Student: What stands out at this site on the target, 2-amino-4-hydroxy-6-hydroxymethyldihydropteridine pyrophosphokinase?

Tutor: A phenylalanine in a loop just past a helix, with binder side chains gathered around its ring. All structures and outcomes here are model predictions, so experiments might show something different.

Student: The target sequence is: MKPVAAYLSLGSNLGDRESNIAQATMGLSINFDILDIESSSYYETEPLYNLDQPYFLNSVVKCTTTLKPFELLDVIKRVEKMLGRSEVREKNAPRIIDIDILFHGDSVLETNELMIPHPMLGMRKFVLIPFAELEPDFKIPHSIITINDLLDHCIDTSIVTSHRMETQA

The starting minibinder is: LKGMTAREVLAEFLKIAKKYKKKFRESDAENPNIRDSIEIEFLKELLRVAEESGREDERKEVEKRLKEVEERYARLQ

Predicted complex (target, then binder):
Amino acid sequence: MKPVAAYLSLGSNLGDRESNIAQATMGLSINFDILDIESSSYYETEPLYNLDQPYFLNSVVKCTTTLKPFELLDVIKRVEKMLGRSEVREKNAPRIIDIDILFHGDSVLETNELMIPHPMLGMRKFVLIPFAELEPDFKIPHSIITINDLLDHCIDTSIVTSHRMETQA
Amino acid sequence: LKGMTAREVLAEFLKIAKKYKKKFRESDAENPNIRDSIEIEFLKELLRVAEESGREDERKEVEKRLKEVEERYARLQ
Repeated sequence: MKPVAAYLSLGSNLGDRESNIAQATMGLSINFDILDIESSSYYETEPLYNLDQPYFLNSVVKCTTTLKPFELLDVIKRVEKMLGRSEVREKNAPRIIDIDILFHGDSVLETNELMIPHPMLGMRKFVLIPFAELEPDFKIPHSIITINDLLDHCIDTSIVTSHRMETQA
Repeated sequence: LKGMTAREVLAEFLKIAKKYKKKFRESDAENPNIRDSIEIEFLKELLRVAEESGREDERKEVEKRLKEVEERYARLQ
């Protein structure tokens, strides 16, 4: 299979969030079919409107991969299991780590298990801001719409700030 | 802990990955013996870093992957 670019969203709102995201990225790097990894800075979403609950720490990872979409999903599940161990999650519980596939080459998938492009991408500044750090001019498959266009039109009013502990990838 | 944070260990993992994945791209990438041989060397280096840094969860995952690749490689021989 020829390599394609894939984009992942990583998030954590439980425990040592920075360490969790770093460990997840390490887990991806163990798989030799994930060839190149570039990570955005880490970003934090402040709860101005909630006042209470755990802030997320988020990043976007660009990688080059020979894995097919479901094979990449399997790697992601293995990484989540390594960090989370025992939880199968479909609830609104805080998460040690959350890894979503945003894009996989030009793939468009609409299945019960996997939706690519990620259906909520355009509604989430905590994804769009780190994505725009990496590739602001990235075009949505089969479209002229860029990540910057999505960010400019995003109605999400969440405050997203850069997390200082990030080193450039 | 050898005084390394998770972020510092990640940097080492990515450095090692870049080295060996470059070596793979410069080789006969479609030959499974060459691919598996390079992947085994890669995983052995990751294992060393995980062990030296005290990162038990990563050590277990790297070791599991190394065994999988070694078994695949042995079947090719």

How do they meet?

Tutor: That ring is target Phe32, surrounded by the binder's Lys21, Phe24, Ile38, Glu39 and Phe42. The binder's first helix lies along target Ala22, Thr25 and Met26, its second and third helices meet at target Ile30, and the third also passes target Arg78 and Met82. Each mutant is built on the current lead and compared with it, beginning with this design.

Student: What happens with E39Q and L43Y?

Tutor: The mutant scores far below the current lead. In the binder's second helix, Gln39 still rests on target Phe32. Leu43 only grazes target Ile30, whereas Tyr43 packs against it and hydrogen-bonds to its backbone. However, binder Arg25 and Arg35 lose their salt bridges to target Asp36 and Asp33, which may outweigh that gain.

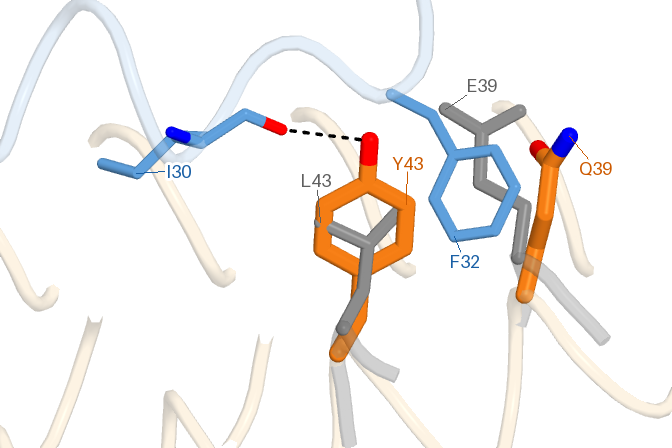
L43Y and E39Q beside target Ile30 and Phe32, with old side chains gray, new ones orange and target residues blue. Each close-up shows one of several predicted models, with close polar atoms joined by dashes; only those that persist from model to model count as bonds in the text.

Student: And E58Y with R65L?

Tutor: Predicted affinity decreases sharply. In the third helix, position 58 trades target Met26 for Met82, while Leu65 gives up the arginine's contact with target Ile30. The pose shifts, and despite some new contacts, binder Ala6, Arg7 and Val9 lose theirs with target Ser19, Tyr42 and Met26. The bulky tyrosine may displace the binder, though either mutation could be responsible.

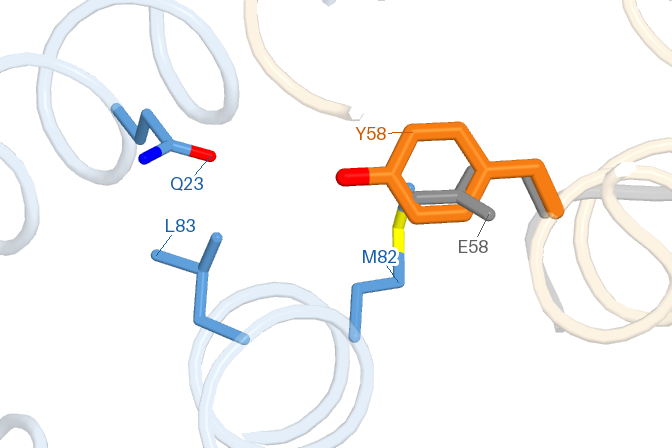
E58Y near target Gln23, Met82 and Leu83, with the old binder laid onto the new pose.

Student: How about L10I and F42I?

Tutor: This pair falls far below the current lead, with no reliable placement on the target. Binder Leu10 normally nestles against target Ala22, Thr25 and Met26, and binder Phe42 spans target Ile30 and Phe32. Isoleucine is also hydrophobic, but it branches near the backbone and may fill neither space well.

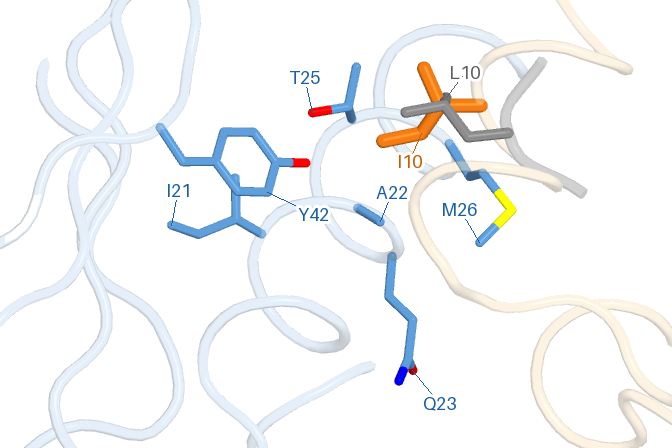
L10I near target Ala22, Thr25 and Met26, with the mutant laid onto the earlier pose.

Student: What do R7W and V62M do?

Tutor: They bring a large decrease in predicted affinity, and the binding arrangement becomes uncertain. Binder Arg7 ordinarily lies against target Tyr42 and forms a salt bridge with target Glu18, which tryptophan cannot do. The longer Met62 might also crowd the spot where valine meets target Ile30.

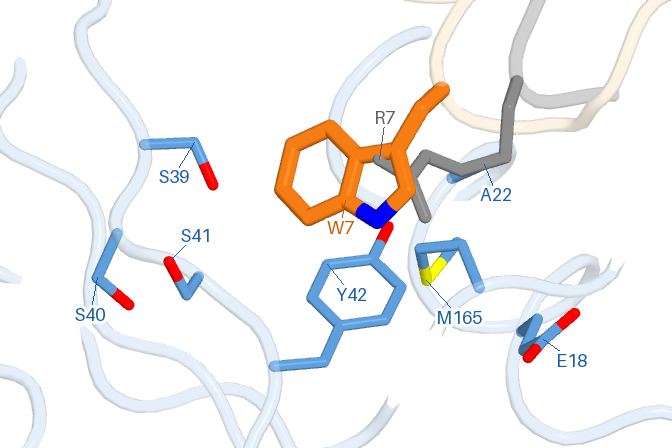
R7W with target Glu18, Tyr42 and neighboring residues.

Student: Suppose we make L10Q and R35M.

Tutor: That scores far below the current lead, and no convincing complex emerges. Gln10 would bring a polar amide to the largely nonpolar patch by target Ala22 and Met26. Met35 lacks the charge that pairs binder Arg35 with target Asp33. Both are plausible costs.

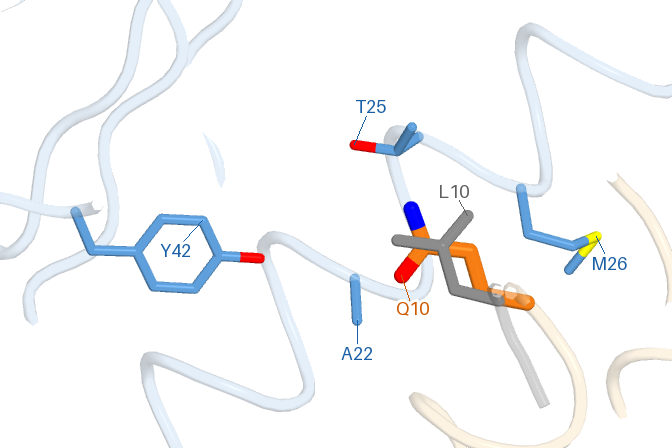
L10Q with target Ala22, Thr25, Met26 and Tyr42.

Student: What about E39K with V62A?

Tutor: Predicted affinity decreases steeply, leaving no dependable pose to inspect. Lys39 reverses the charge of a side chain that lies on target Phe32. Alanine is smaller than valine, so I suspect it leaves a gap against target Ile30.

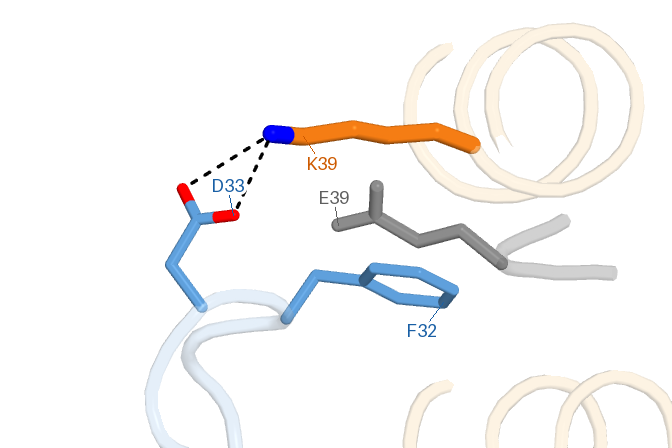
E39K beside target Phe32 and Asp33.

Student: Where do L46M and E68R land?

Tutor: Far below the current lead, without a trustworthy pose. Binder Leu46 packs against target Ile30, and the more flexible methionine may fit less snugly. Binder Glu68 pairs with target Arg78, so an arginine there could turn attraction into repulsion, especially with binder Lys64 and Arg65 already nearby.

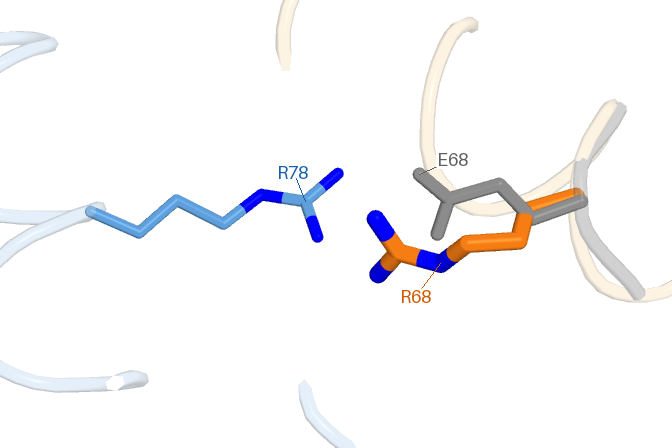
E68R and target Arg78, with the mutant laid onto the earlier pose.

Student: How does F13Y with E39I fare?

Tutor: The decrease in predicted affinity is large, and the binder's position is unresolved. Binder Phe13 sits against target Met26 and Ile30, where an added hydroxyl might be buried without a partner. Ile39 replaces the glutamate on target Phe32 with a shorter, branched group. Their effects cannot be separated.

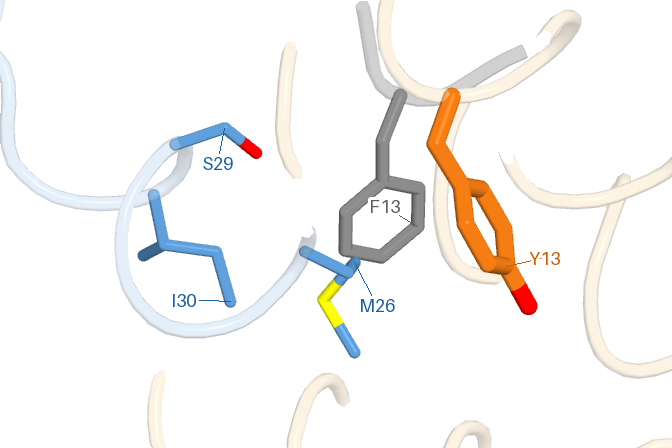
F13Y with target Met26, Ser29 and Ile30.

Student: And R65E together with E68L?

Tutor: This mutant scores above the current lead and takes its place. Binder Arg65 packs on target Ile30 but holds a positive charge close to target Arg78. Glu65 keeps the packing and forms a salt bridge with that arginine. Leu68 gives up its predecessor's bridge and has no lasting target contact. Replacing repulsion with attraction at 65 is the likeliest explanation, though neither mutation appears alone.

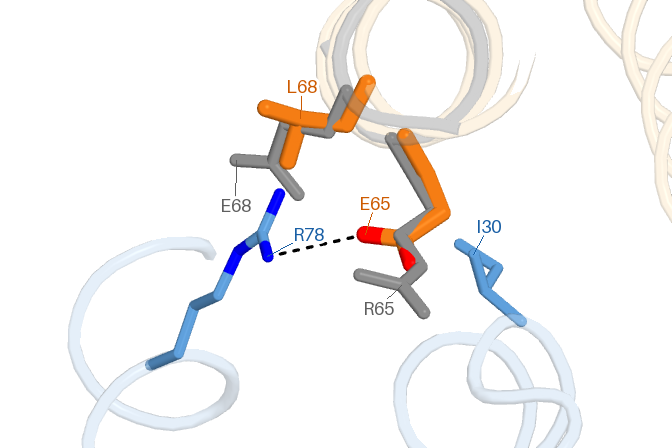
R65E and E68L with target Ile30 and Arg78.

Student: On that background, what do L10Y and E39L give?

Tutor: A mutant that scores far below the current lead and has no well-defined pose. Tyrosine may be too large for the space binder Leu10 fills by target Ala22, Thr25 and Met26. Leu39 might seem a natural partner for target Phe32, but no benefit shows in this pairing.

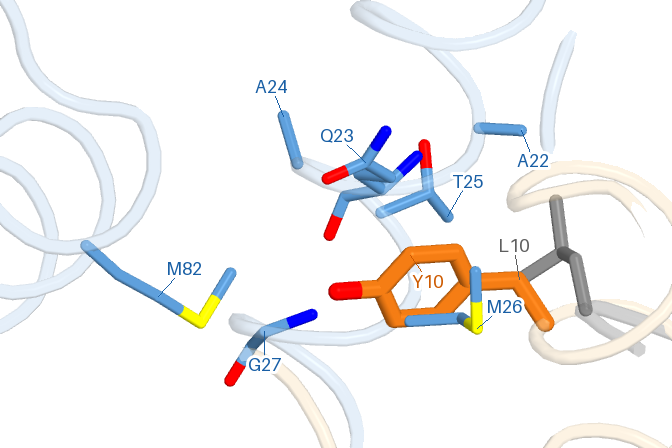
L10Y near target Ala22, Thr25 and Met26, with the mutant laid onto the earlier pose.

Student: What comes of E58L and A74E?

Tutor: Predicted affinity increases, and this becomes the current lead. Where binder Glu58 packs only on target Met26, Leu58 also reaches target Gln23 and Met82. A moderately sized hydrophobic group plausibly suits those methionines better than a carboxylate or a bulky ring. Binder Arg35 gains contact with target Phe32, while binder Phe13 loses target Ile30. Position 74 has no steady target contact either way, so Leu58 is the more probable contributor.

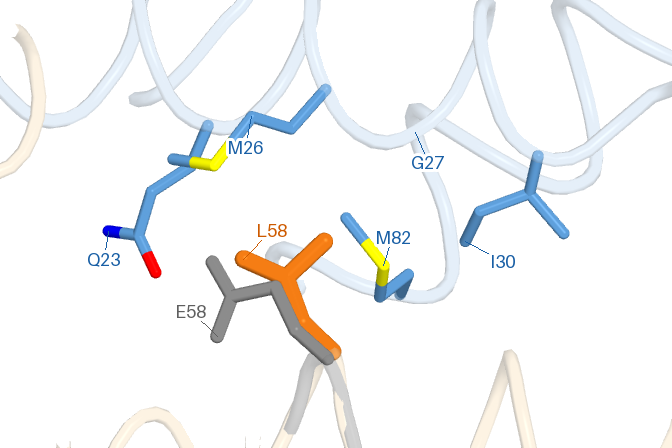
E58L among target Gln23, Met26, Gly27, Ile30 and Met82.

Student: How about L14A and E39R?

Tutor: The pair scores far below the current lead, and its docking is uncertain. Binder Leu14 covers Ile37 on a target strand, which alanine is probably too short to reach. Arg39 reverses the charge beside target Phe32. Every replacement for Glu39 comes with a large drop, but always alongside another mutation, and its packing alone does not explain the pattern.

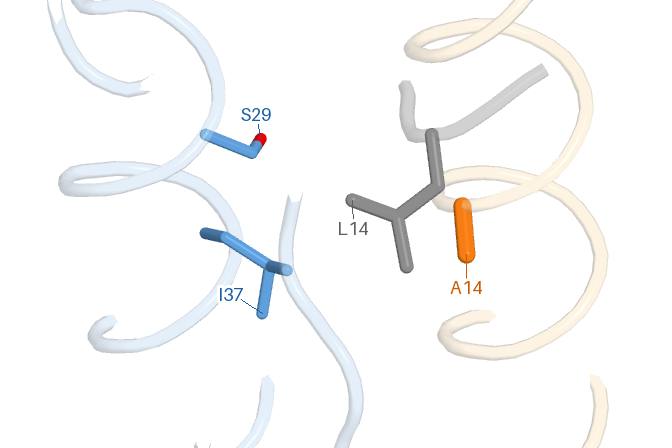
L14A with target Ser29 and Ile37.

Student: What do R55Q and Y73F change?

Tutor: Predicted affinity is essentially unchanged, so the current lead stays. Arg55, in a binder loop, brushes target Ser19 and Gln23, and Gln55 brushes only the latter. Neither aromatic residue at 73 makes steady contact with the target. These positions seem to contribute little.

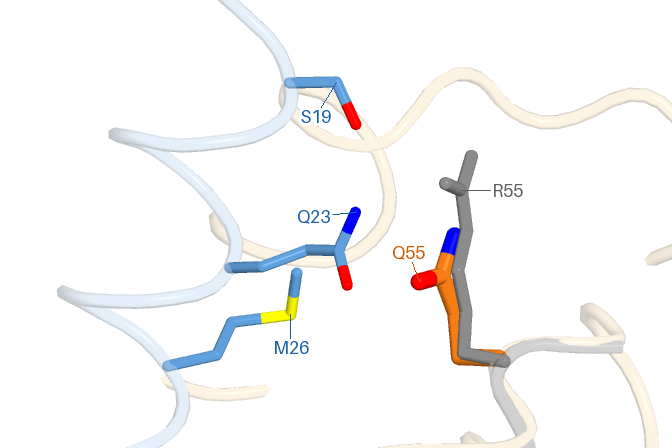
R55Q near target Ser19, Gln23 and Met26.

Student: And L43F with D57E?

Tutor: It scores below the current lead. Phe43 packs on target Ile30 more fully than leucine, and binder Phe13 regains that residue, but binder Leu58 loses target Gln23. Position 57 only skims target Met82 either way. The contacts do not clearly explain the decrease, although both mutants with a ring at 43 lose ground.

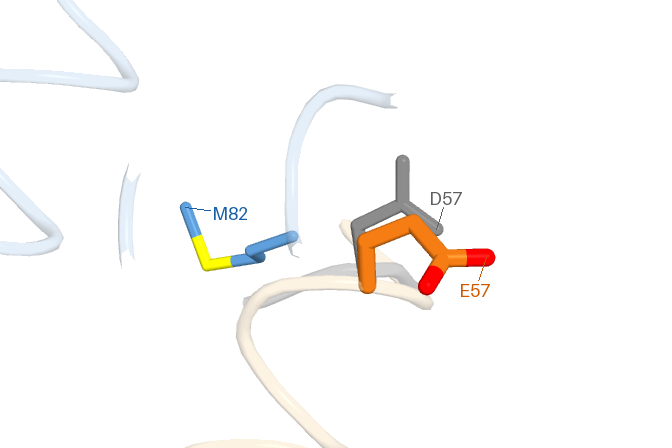
D57E beside target Met82.

Student: What about K21R and L46D?

Tutor: Predicted affinity decreases greatly, and no credible pose remains. Binder Lys21 packs on target Phe32 and Leu35 and hydrogen-bonds to the backbone of target Ile34, a fit that arginine's broader tip may not reproduce. Asp46 would put a charge against target Ile30 in place of leucine, which is probably costly.

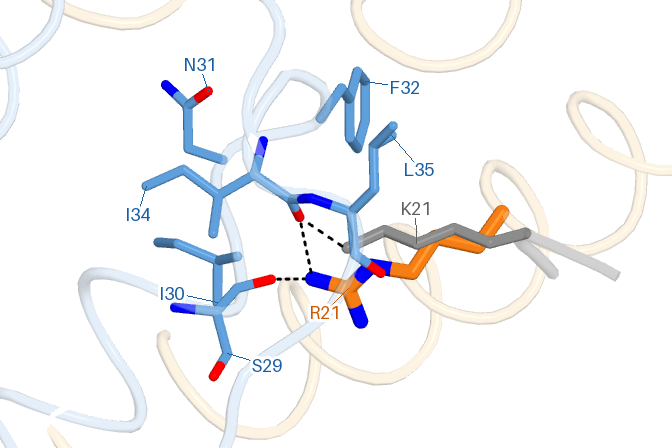
K21R with target Phe32, Ile34, Leu35 and neighboring residues.

Student: Which design is best overall?

Tutor: The one carrying R65E, E68L, E58L and A74E. It scores far above the starting design, with a confidently predicted interface. Its sequence is: LKGMTAREVLAEFLKIAKKYKKKFRESDAENPNIRDSIEIEFLKELLRVAEESGREDLRKEVEKELKLVEERYERLQ

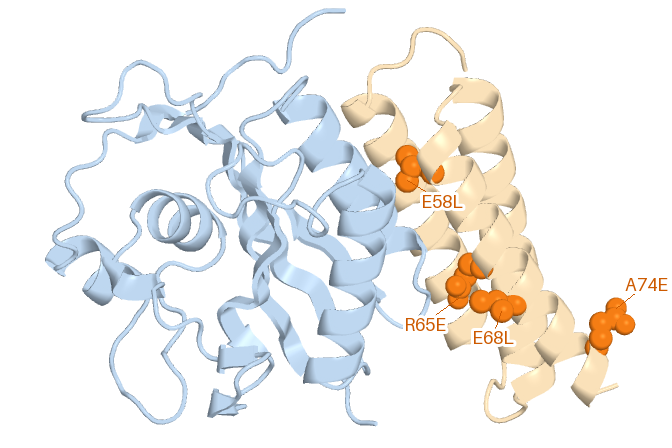
The final complex, with the target pale blue, the binder pale orange and side chains that differ from the start as orange spheres.

Student: So what does this target want from a binder?

Tutor: The predictions favor closely fitted hydrophobic side chains along the target helix: binder Leu10 and Phe13 on Met26, Leu58 between Met26 and Met82, and Phe42, Leu46 and Val62 around Ile30. Binder Leu14 covers target Ile37, while binder Lys21, Phe24, Glu39 and Phe42 enclose target Phe32.

At the edges they favor complementary charges: binder Arg7 for target Glu18, Arg35 for target Asp33, and Glu61 and Glu65 for target Arg78. They disfavor added positive charge near that arginine, aromatic rings at binder positions 10, 43 and 58, replacing Glu39, and shrinking the hydrophobic side chains or making them polar. Since the mutations all come in pairs, each single-position preference remains an inference.